Q: The target is a HIT domain-containing protein from the Microgenomates group, possibly just one domain of it, and the binder is a 63-residue minibinder.

Target sequence: MCDFCDNNILQKQSLFFNDIAGFIYPRKPVIFGHVMLVPKRHVEYFYDLTDIEIIEMRNLIKKLFEGFKNIHHATGFNLFTNNGQKADQHIPHVHWQIFMRFNNEKYSPYDVLNGKIDRENISSLDKEWEKRKDRIAKLIKH

Starting binder: MSLEERIEETIKKAKKEGKKKGYDPVLTEVARSDKKYVTVAMLFKDSKDPNNWLAKAFRVPIN

This is the structural model for those sequences.
Amino acid sequence: MCDFCDNNILQKQSLFFNDIAGFIYPRKPVIFGHVMLVPKRHVEYFYDLTDIEIIEMRNLIKKLFEGFKNIHHATGFNLFTNNGQKADQHIPHVHWQIFMRFNNEKYSPYDVLNGKIDRENISSLDKEWEKRKDRIAKLIKH
Amino acid sequence: MSLEERIEETIKKAKKEGKKKGYDPVLTEVARSDKKYVTVAMLFKDSKDPNNWLAKAFRVPIN
Repeated sequence: MCDFCDNNILQKQSLFFNDIAGFIYPRKPVIFGHVMLVPKRHVEYFYDLTDIEIIEMRNLIKKLFEGFKNIHHATGFNLFTNNGQKADQHIPHVHWQIFMRFNNEKYSPYDVLNGKIDRENISSLDKEWEKRKDRIAKLIKH
Repeated sequence: MSLEERIEETIKKAKKEGKKKGYDPVLTEVARSDKKYVTVAMLFKDSKDPNNWLAKAFRVPIN
């Protein structure tokens, strides 16, 4: 059973799910606005997503970004998905990586990924992680 | 009742319920979700706002 199908992981890390898809908060977010979007169904590759899954996942991104824009002044986002182990797909379940972006950033999420900036030491074991997760979850609930 | 008949009845009921709430059906997809169930996924458009969508899914027992 993969992590994104695991009820214990989803109970801890889920930001929002509907019948089709939902957002998961990473255990060690790269930046505050780092989220993952996954189909509820166990699907390994991007091209095996159904038309309804693609459409609904796009709609969910729009809703979340509007919340980030209105509350946290986000000005854009990155969207990518890794397919295949050599392409850094470490969980065999489609997940779209999203980085919310802000005009006043001191560094980009890619500076963290490339090792130029140390990742903040906050994980799913910390109260601050839960606080940030709850703030993000409030942006999509409706 | 056959699986196909149960799927069609599920779709029929969902369309009827959606229309009562002001949502018009747009797309329906059927996919195997696991060994026991088929998933019927449906998209609806809000009759008053075509940019507003509602996504629903229903699990139909294979046996």

Which part of the target is the site?

A: It takes in the target's helical residues Asp51, Ile52, Glu53, Ile55 and Glu56, and its loop residues Asp19, Ile20, Lys40, Arg41, His42 and Thr50. Every structure here, and every gain, loss or lack of change in binding, is a computed estimate rather than a measurement. The starting binder cannot be placed on the target with confidence.

Q: Each candidate makes replacements in the incumbent, the best binder so far. With Glu29Arg + Lys56Leu, is the binder predicted to hold the target more firmly?

A: No, less firmly. The pair reverses a charge on the binder's first strand and removes one from its third. Neither design has a reliable placement, so contacts cannot explain the loss, and the starting binder remains the incumbent.

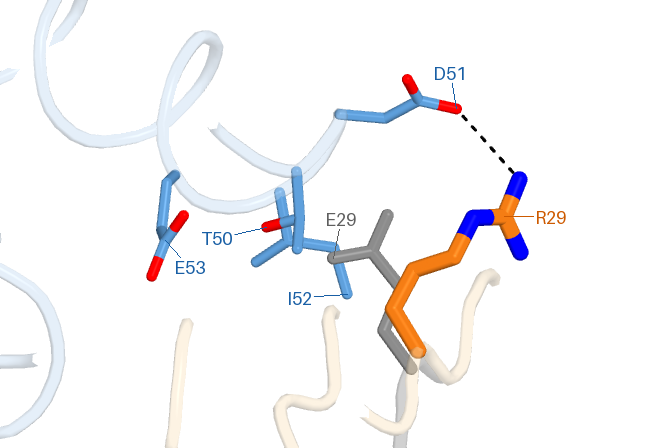
Glu29Arg is shown near target Thr50, Asp51, Ile52 and Glu53, with the old side chain gray, the new one orange and target residues blue. Dashes in these pictures mark polar contacts in a single prediction; some don't hold up in repeat predictions, and the text doesn't count them.

Q: Does Glu29Asn weaken or strengthen the modelled association?

A: It weakens it. Asparagine stays polar but is shorter and uncharged. The binding geometry is uncertain with either residue, so whether reach or charge matters is open. The replacement is dropped.

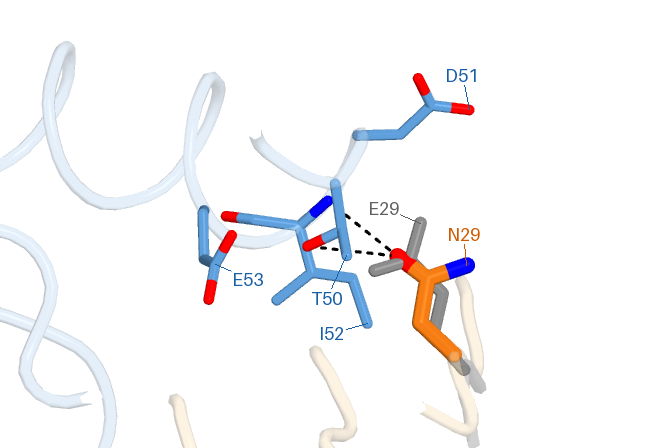
Glu29Asn is shown with target Thr50, Asp51, Ile52 and Glu53.

Q: What happens to predicted binding with Trp53His?

A: It is roughly unchanged. A smaller, more polar ring on the binder's third strand leaves the complex as ill-defined as before, and the incumbent keeps its tryptophan.

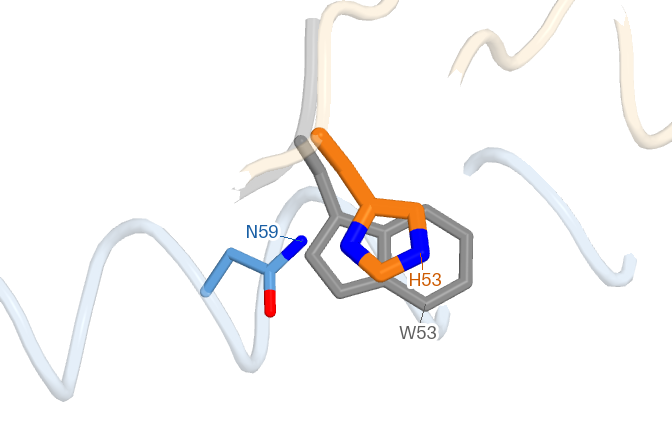
Trp53His is shown with target Asn59.

Q: Assess whether Glu29Ile damages computed binding.

A: It does. Isoleucine generally suits a strand, but its side chain cannot form hydrogen bonds. Losing that ability may be the cost, though there are no dependable contacts to confirm it. Glu29 stays.

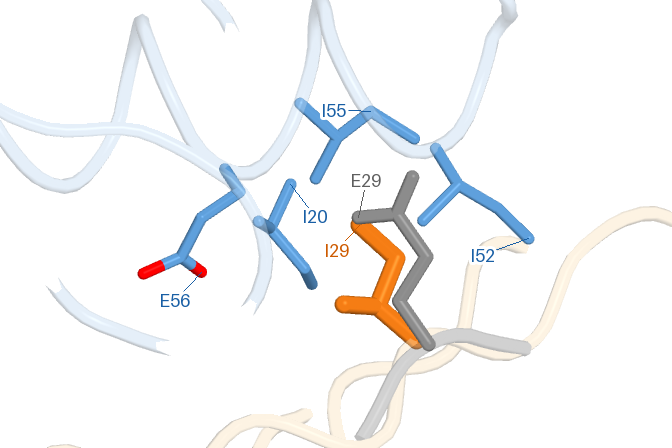
Glu29Ile is shown with target Ile20, Ile52, Ile55 and Glu56, the old binder overlaid on the new pose.

Q: Would Glu29Leu + Leu43Val give a firmer predicted hold?

A: No, a looser one. The binder's first strand trades an acid for a hydrophobic group, while a hydrophobic side chain on its second strand shrinks. The placement stays doubtful, the two effects cannot be separated, and neither replacement is kept.

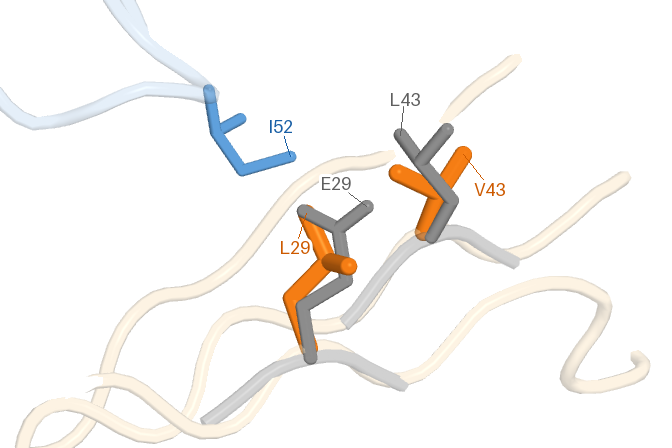
Glu29Leu + Leu43Val is shown with target Ile52, the old binder overlaid on the new pose.

Q: Does Glu29Arg by itself weaken or strengthen the computed association?

A: It weakens it, so this charge reversal is unfavorable even without Lys56Leu. A positive residue might seem suited to a site rich in acids, but no trustworthy arrangement emerges to show what it meets. The incumbent stands.

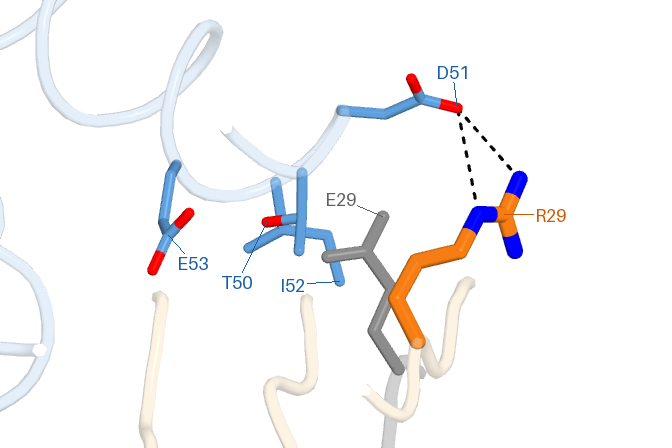
Glu29Arg is shown with target Thr50, Asp51, Ile52 and Glu53.

Q: What happens to modelled binding if we go with Leu27Gln?

A: Nothing much. This first-strand position on the binder goes from hydrophobic to polar and neutral, with the docking unresolved either way. Leu27 remains in the incumbent.

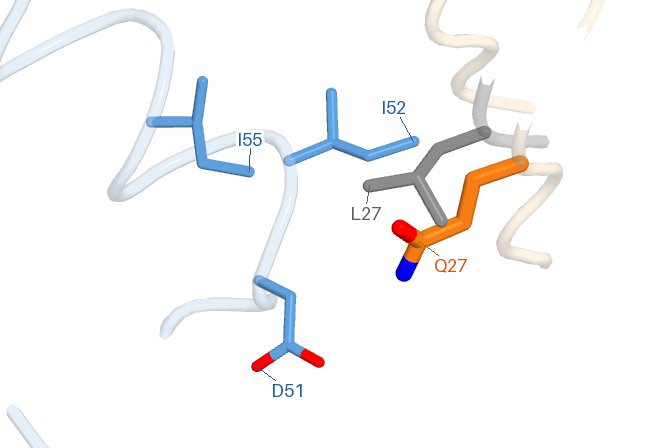
Leu27Gln is shown with target Asp51, Ile52 and Ile55.

Q: Assess whether Glu29Phe + Ala31Gly harms predicted binding.

A: It does; binding suffers. An aromatic ring replaces the acid, and two residues along the same binder strand comes glycine, which tends to destabilize sheets. Either could contribute, and the uncertain structure cannot say which. Both are discarded.

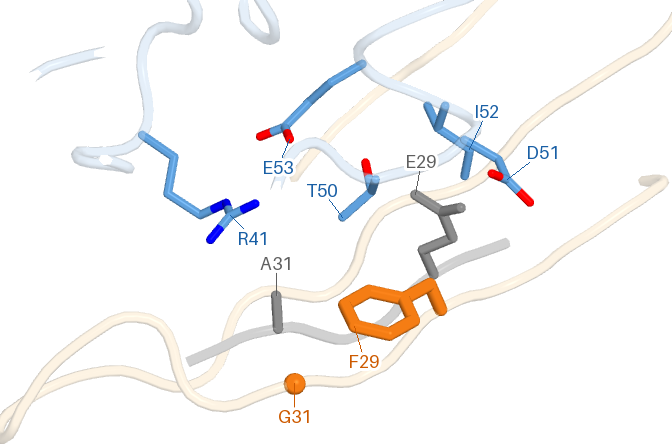
Glu29Phe + Ala31Gly is shown with target Arg41, Thr50, Asp51, Ile52 and Glu53.

Q: With Ala55Phe, is the binder expected to grip more firmly?

A: No, less firmly. A large ring replaces a methyl group on the binder's third strand. Crowding is possible, but that is a guess without a credible model of the complex. Ala55 is retained.

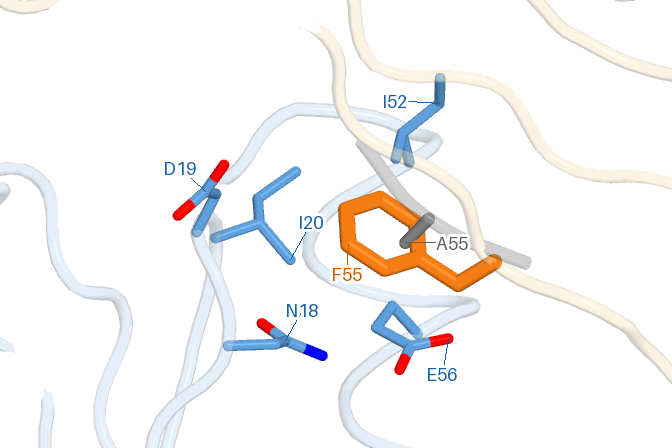
Ala55Phe is shown with target Asn18, Asp19, Ile20, Ile52 and Glu56.

Q: Does Leu27Arg + Glu29Gly weaken or strengthen the predicted association?

A: It weakens it, and the incumbent is unchanged. The binder's first strand gains a positive charge and loses its acidic side chain at 29. Contacts remain unresolved, and since other replacements of Glu29 lose on their own, this says little about arginine at 27.

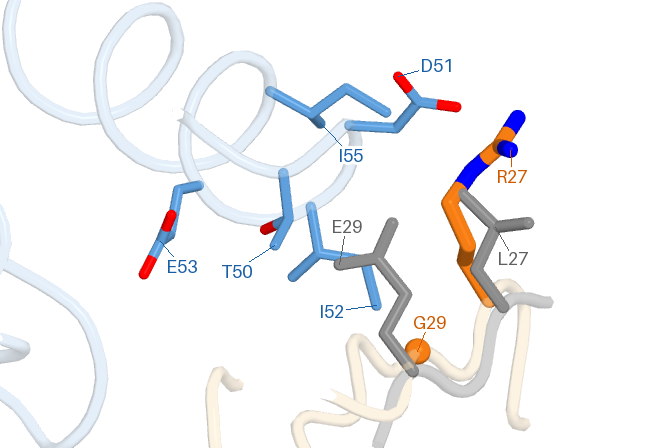
Leu27Arg + Glu29Gly is shown with target Thr50, Asp51, Ile52, Glu53 and Ile55.

Q: What does Ala55His do to computed binding?

A: Binding gets weaker, so alanine stays. Histidine is more polar than phenylalanine, yet both lose at this binder position. That suggests size is the problem, although the binder's position on the target is still unsettled.

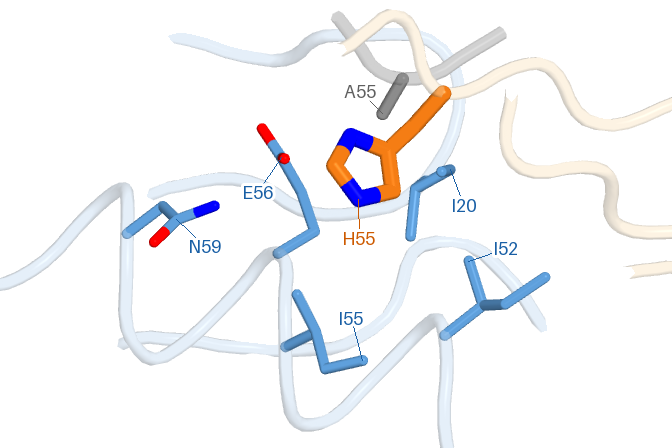
Ala55His is shown with target Ile20, Ile52, Ile55, Glu56 and Asn59.

Q: Assess whether Ala55Met + Lys56Arg damages modelled binding.

A: It does, and the pair is set aside. Methionine is flexible but still larger than alanine, while arginine preserves the neighboring positive charge on the binder. The loss fits a preference for something small at 55, but neither replacement is isolated and no reliable contacts help.

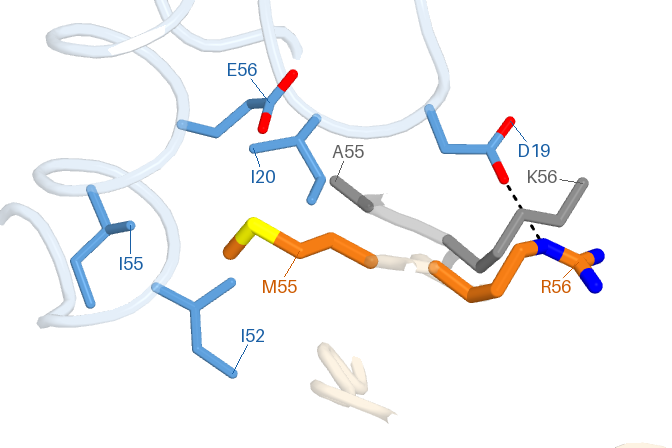
Ala55Met + Lys56Arg is shown with target Asp19, Ile20, Ile52, Ile55 and Glu56.

Q: Would Ala41Phe make the predicted hold on the target firmer?

A: Yes, far firmer, and this candidate becomes the incumbent. With alanine the binder has no definite placement; with phenylalanine it docks confidently. The new ring, on the binder's second strand, rests against target Ile20, Arg41, Thr50, Ile52 and Glu53.

The isoleucines offer hydrophobic surface, as do the threonine's methyl group and the carbon stems of the charged residues. The ring probably anchors the binder by covering a patch that alanine is too small to span. As the only replacement, it earns the credit.

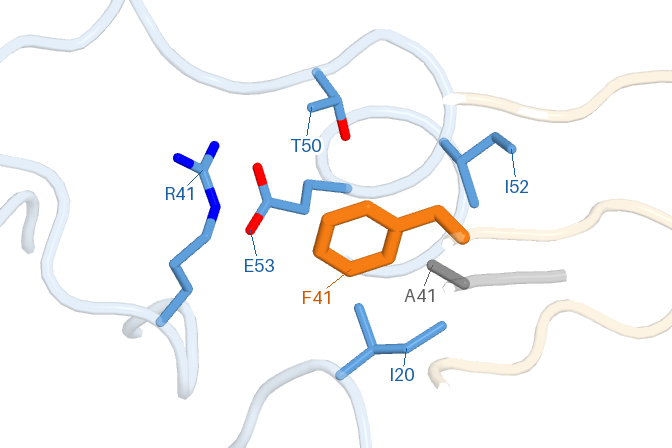
Ala41Phe is shown with target Ile20, Arg41, Thr50, Ile52 and Glu53.

Q: Does Leu27Lys + Thr39Asp weaken or strengthen the modelled association?

A: It strengthens it, and both replacements join Phe41 in the incumbent. Binder Leu27 lies against target Ile52. Lysine keeps that contact and also reaches target Asp51, forming a salt bridge. On the binder's second strand, Thr39 only grazes target Arg41, whereas aspartate sits snugly against it, with a complementary charge but no modelled salt bridge. Binder Ala57 also gains contact with target Ile20.

Better charge matching around the ring is a plausible reason, but the gain belongs to the pair.

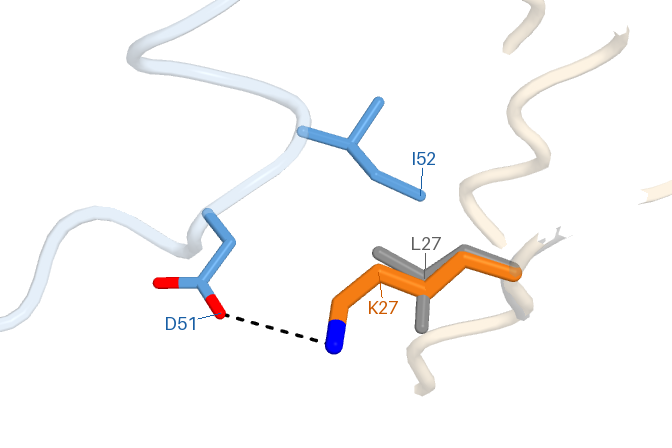
Leu27Lys is shown with target Asp51 and Ile52.

Q: What happens to predicted binding with Ala31Ile + Phe41Asp?

A: It gets much weaker. In the incumbent, binder Ala31 contacts target Arg41 and binder Phe41 covers the patch around target Ile20 and Ile52. After the change, the binder can no longer be placed reliably.

Losing the ring is the likely cause, since aspartate offers little hydrophobic surface and would bring a negative charge near target Glu53. The bulkier isoleucine at binder position 31 could also interfere. The incumbent keeps both of its residues.

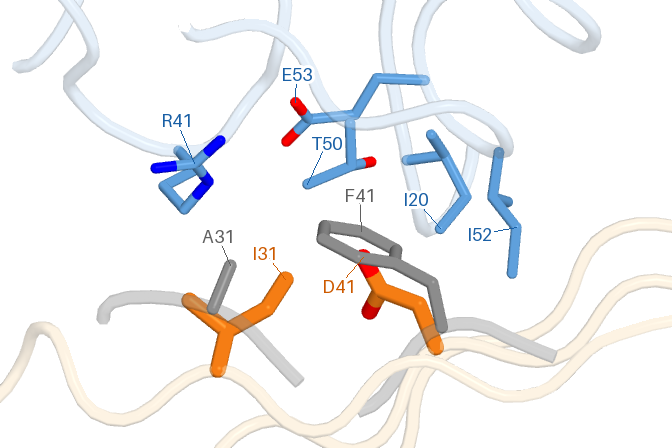
Ala31Ile + Phe41Asp is shown with target Ile20, Arg41, Thr50, Ile52 and Glu53.

Q: Assess whether Arg32Glu + Lys56Arg damages computed binding.

A: It doesn't; binding improves, and both are carried forward. Binder Lys56 already forms a salt bridge with target Asp19. Arginine keeps it and adds close packing against that residue, perhaps thanks to its broad, flat tip.

Position 32, on the binder's first strand, only brushes target Arg41 before and after. Glutamate might ease repulsion there, but the contacts do not show it, and neither replacement can take sole credit. Lys56Arg also appears in the losing pair with Ala55Met, where both its partner and the incumbent differ.

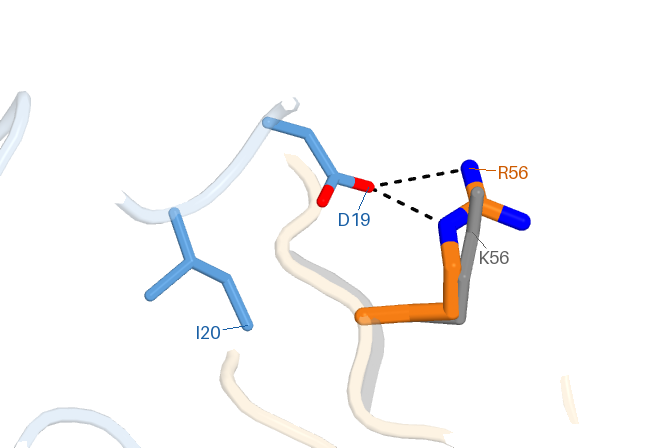
Lys56Arg is shown with target Asp19 and Ile20.

Q: Which design is best overall?

A: The one carrying Leu27Lys + Arg32Glu + Thr39Asp + Ala41Phe + Lys56Arg. It is predicted to bind far better than the start, through a confidently modelled interface.

Final binder: MSLEERIEETIKKAKKEGKKKGYDPVKTEVAESDKKYVDVFMLFKDSKDPNNWLARAFRVPIN

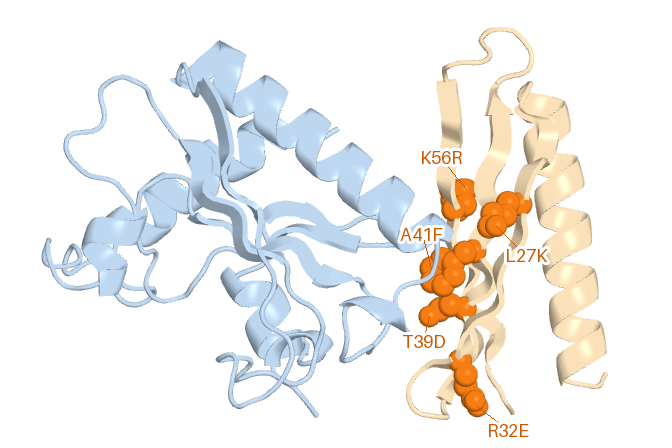
The whole final complex is shown with the target pale blue, the binder pale orange and side chains that differ from the start as orange spheres.

Q: What does this target want from a binder?

A: The predictions favor, above all, an aromatic ring at binder position 41, over the patch around target Ile20 and Ile52. Beside it, binder Leu43 extends the hydrophobic contact across target Ile52 and Ile55.

They also favor keeping binder Glu29. In the final model it hydrogen-bonds to target Thr50 and to the backbone of target Asp51 and Ile52, despite the like charge of Asp51 nearby. Those bonds may explain why every candidate replacing it loses, though all those comparisons involve uncertain placements.

Around this center, the favored design matches charges, with support from paired replacements only: binder Lys27 meets target Asp51, binder Arg56 meets target Asp19, and binder Asp39 meets target Arg41. Small residues complete the fit. Binder Ala31 and Ser33 lie against target Arg41, binder Ala55 against target Glu56, and binder Ala57 against target Ile20 and Asp19, with a backbone hydrogen bond to the latter.

On the binder, the predictions argue against a small or acidic residue at 41, bulk at 55, and giving up the glutamate at 29.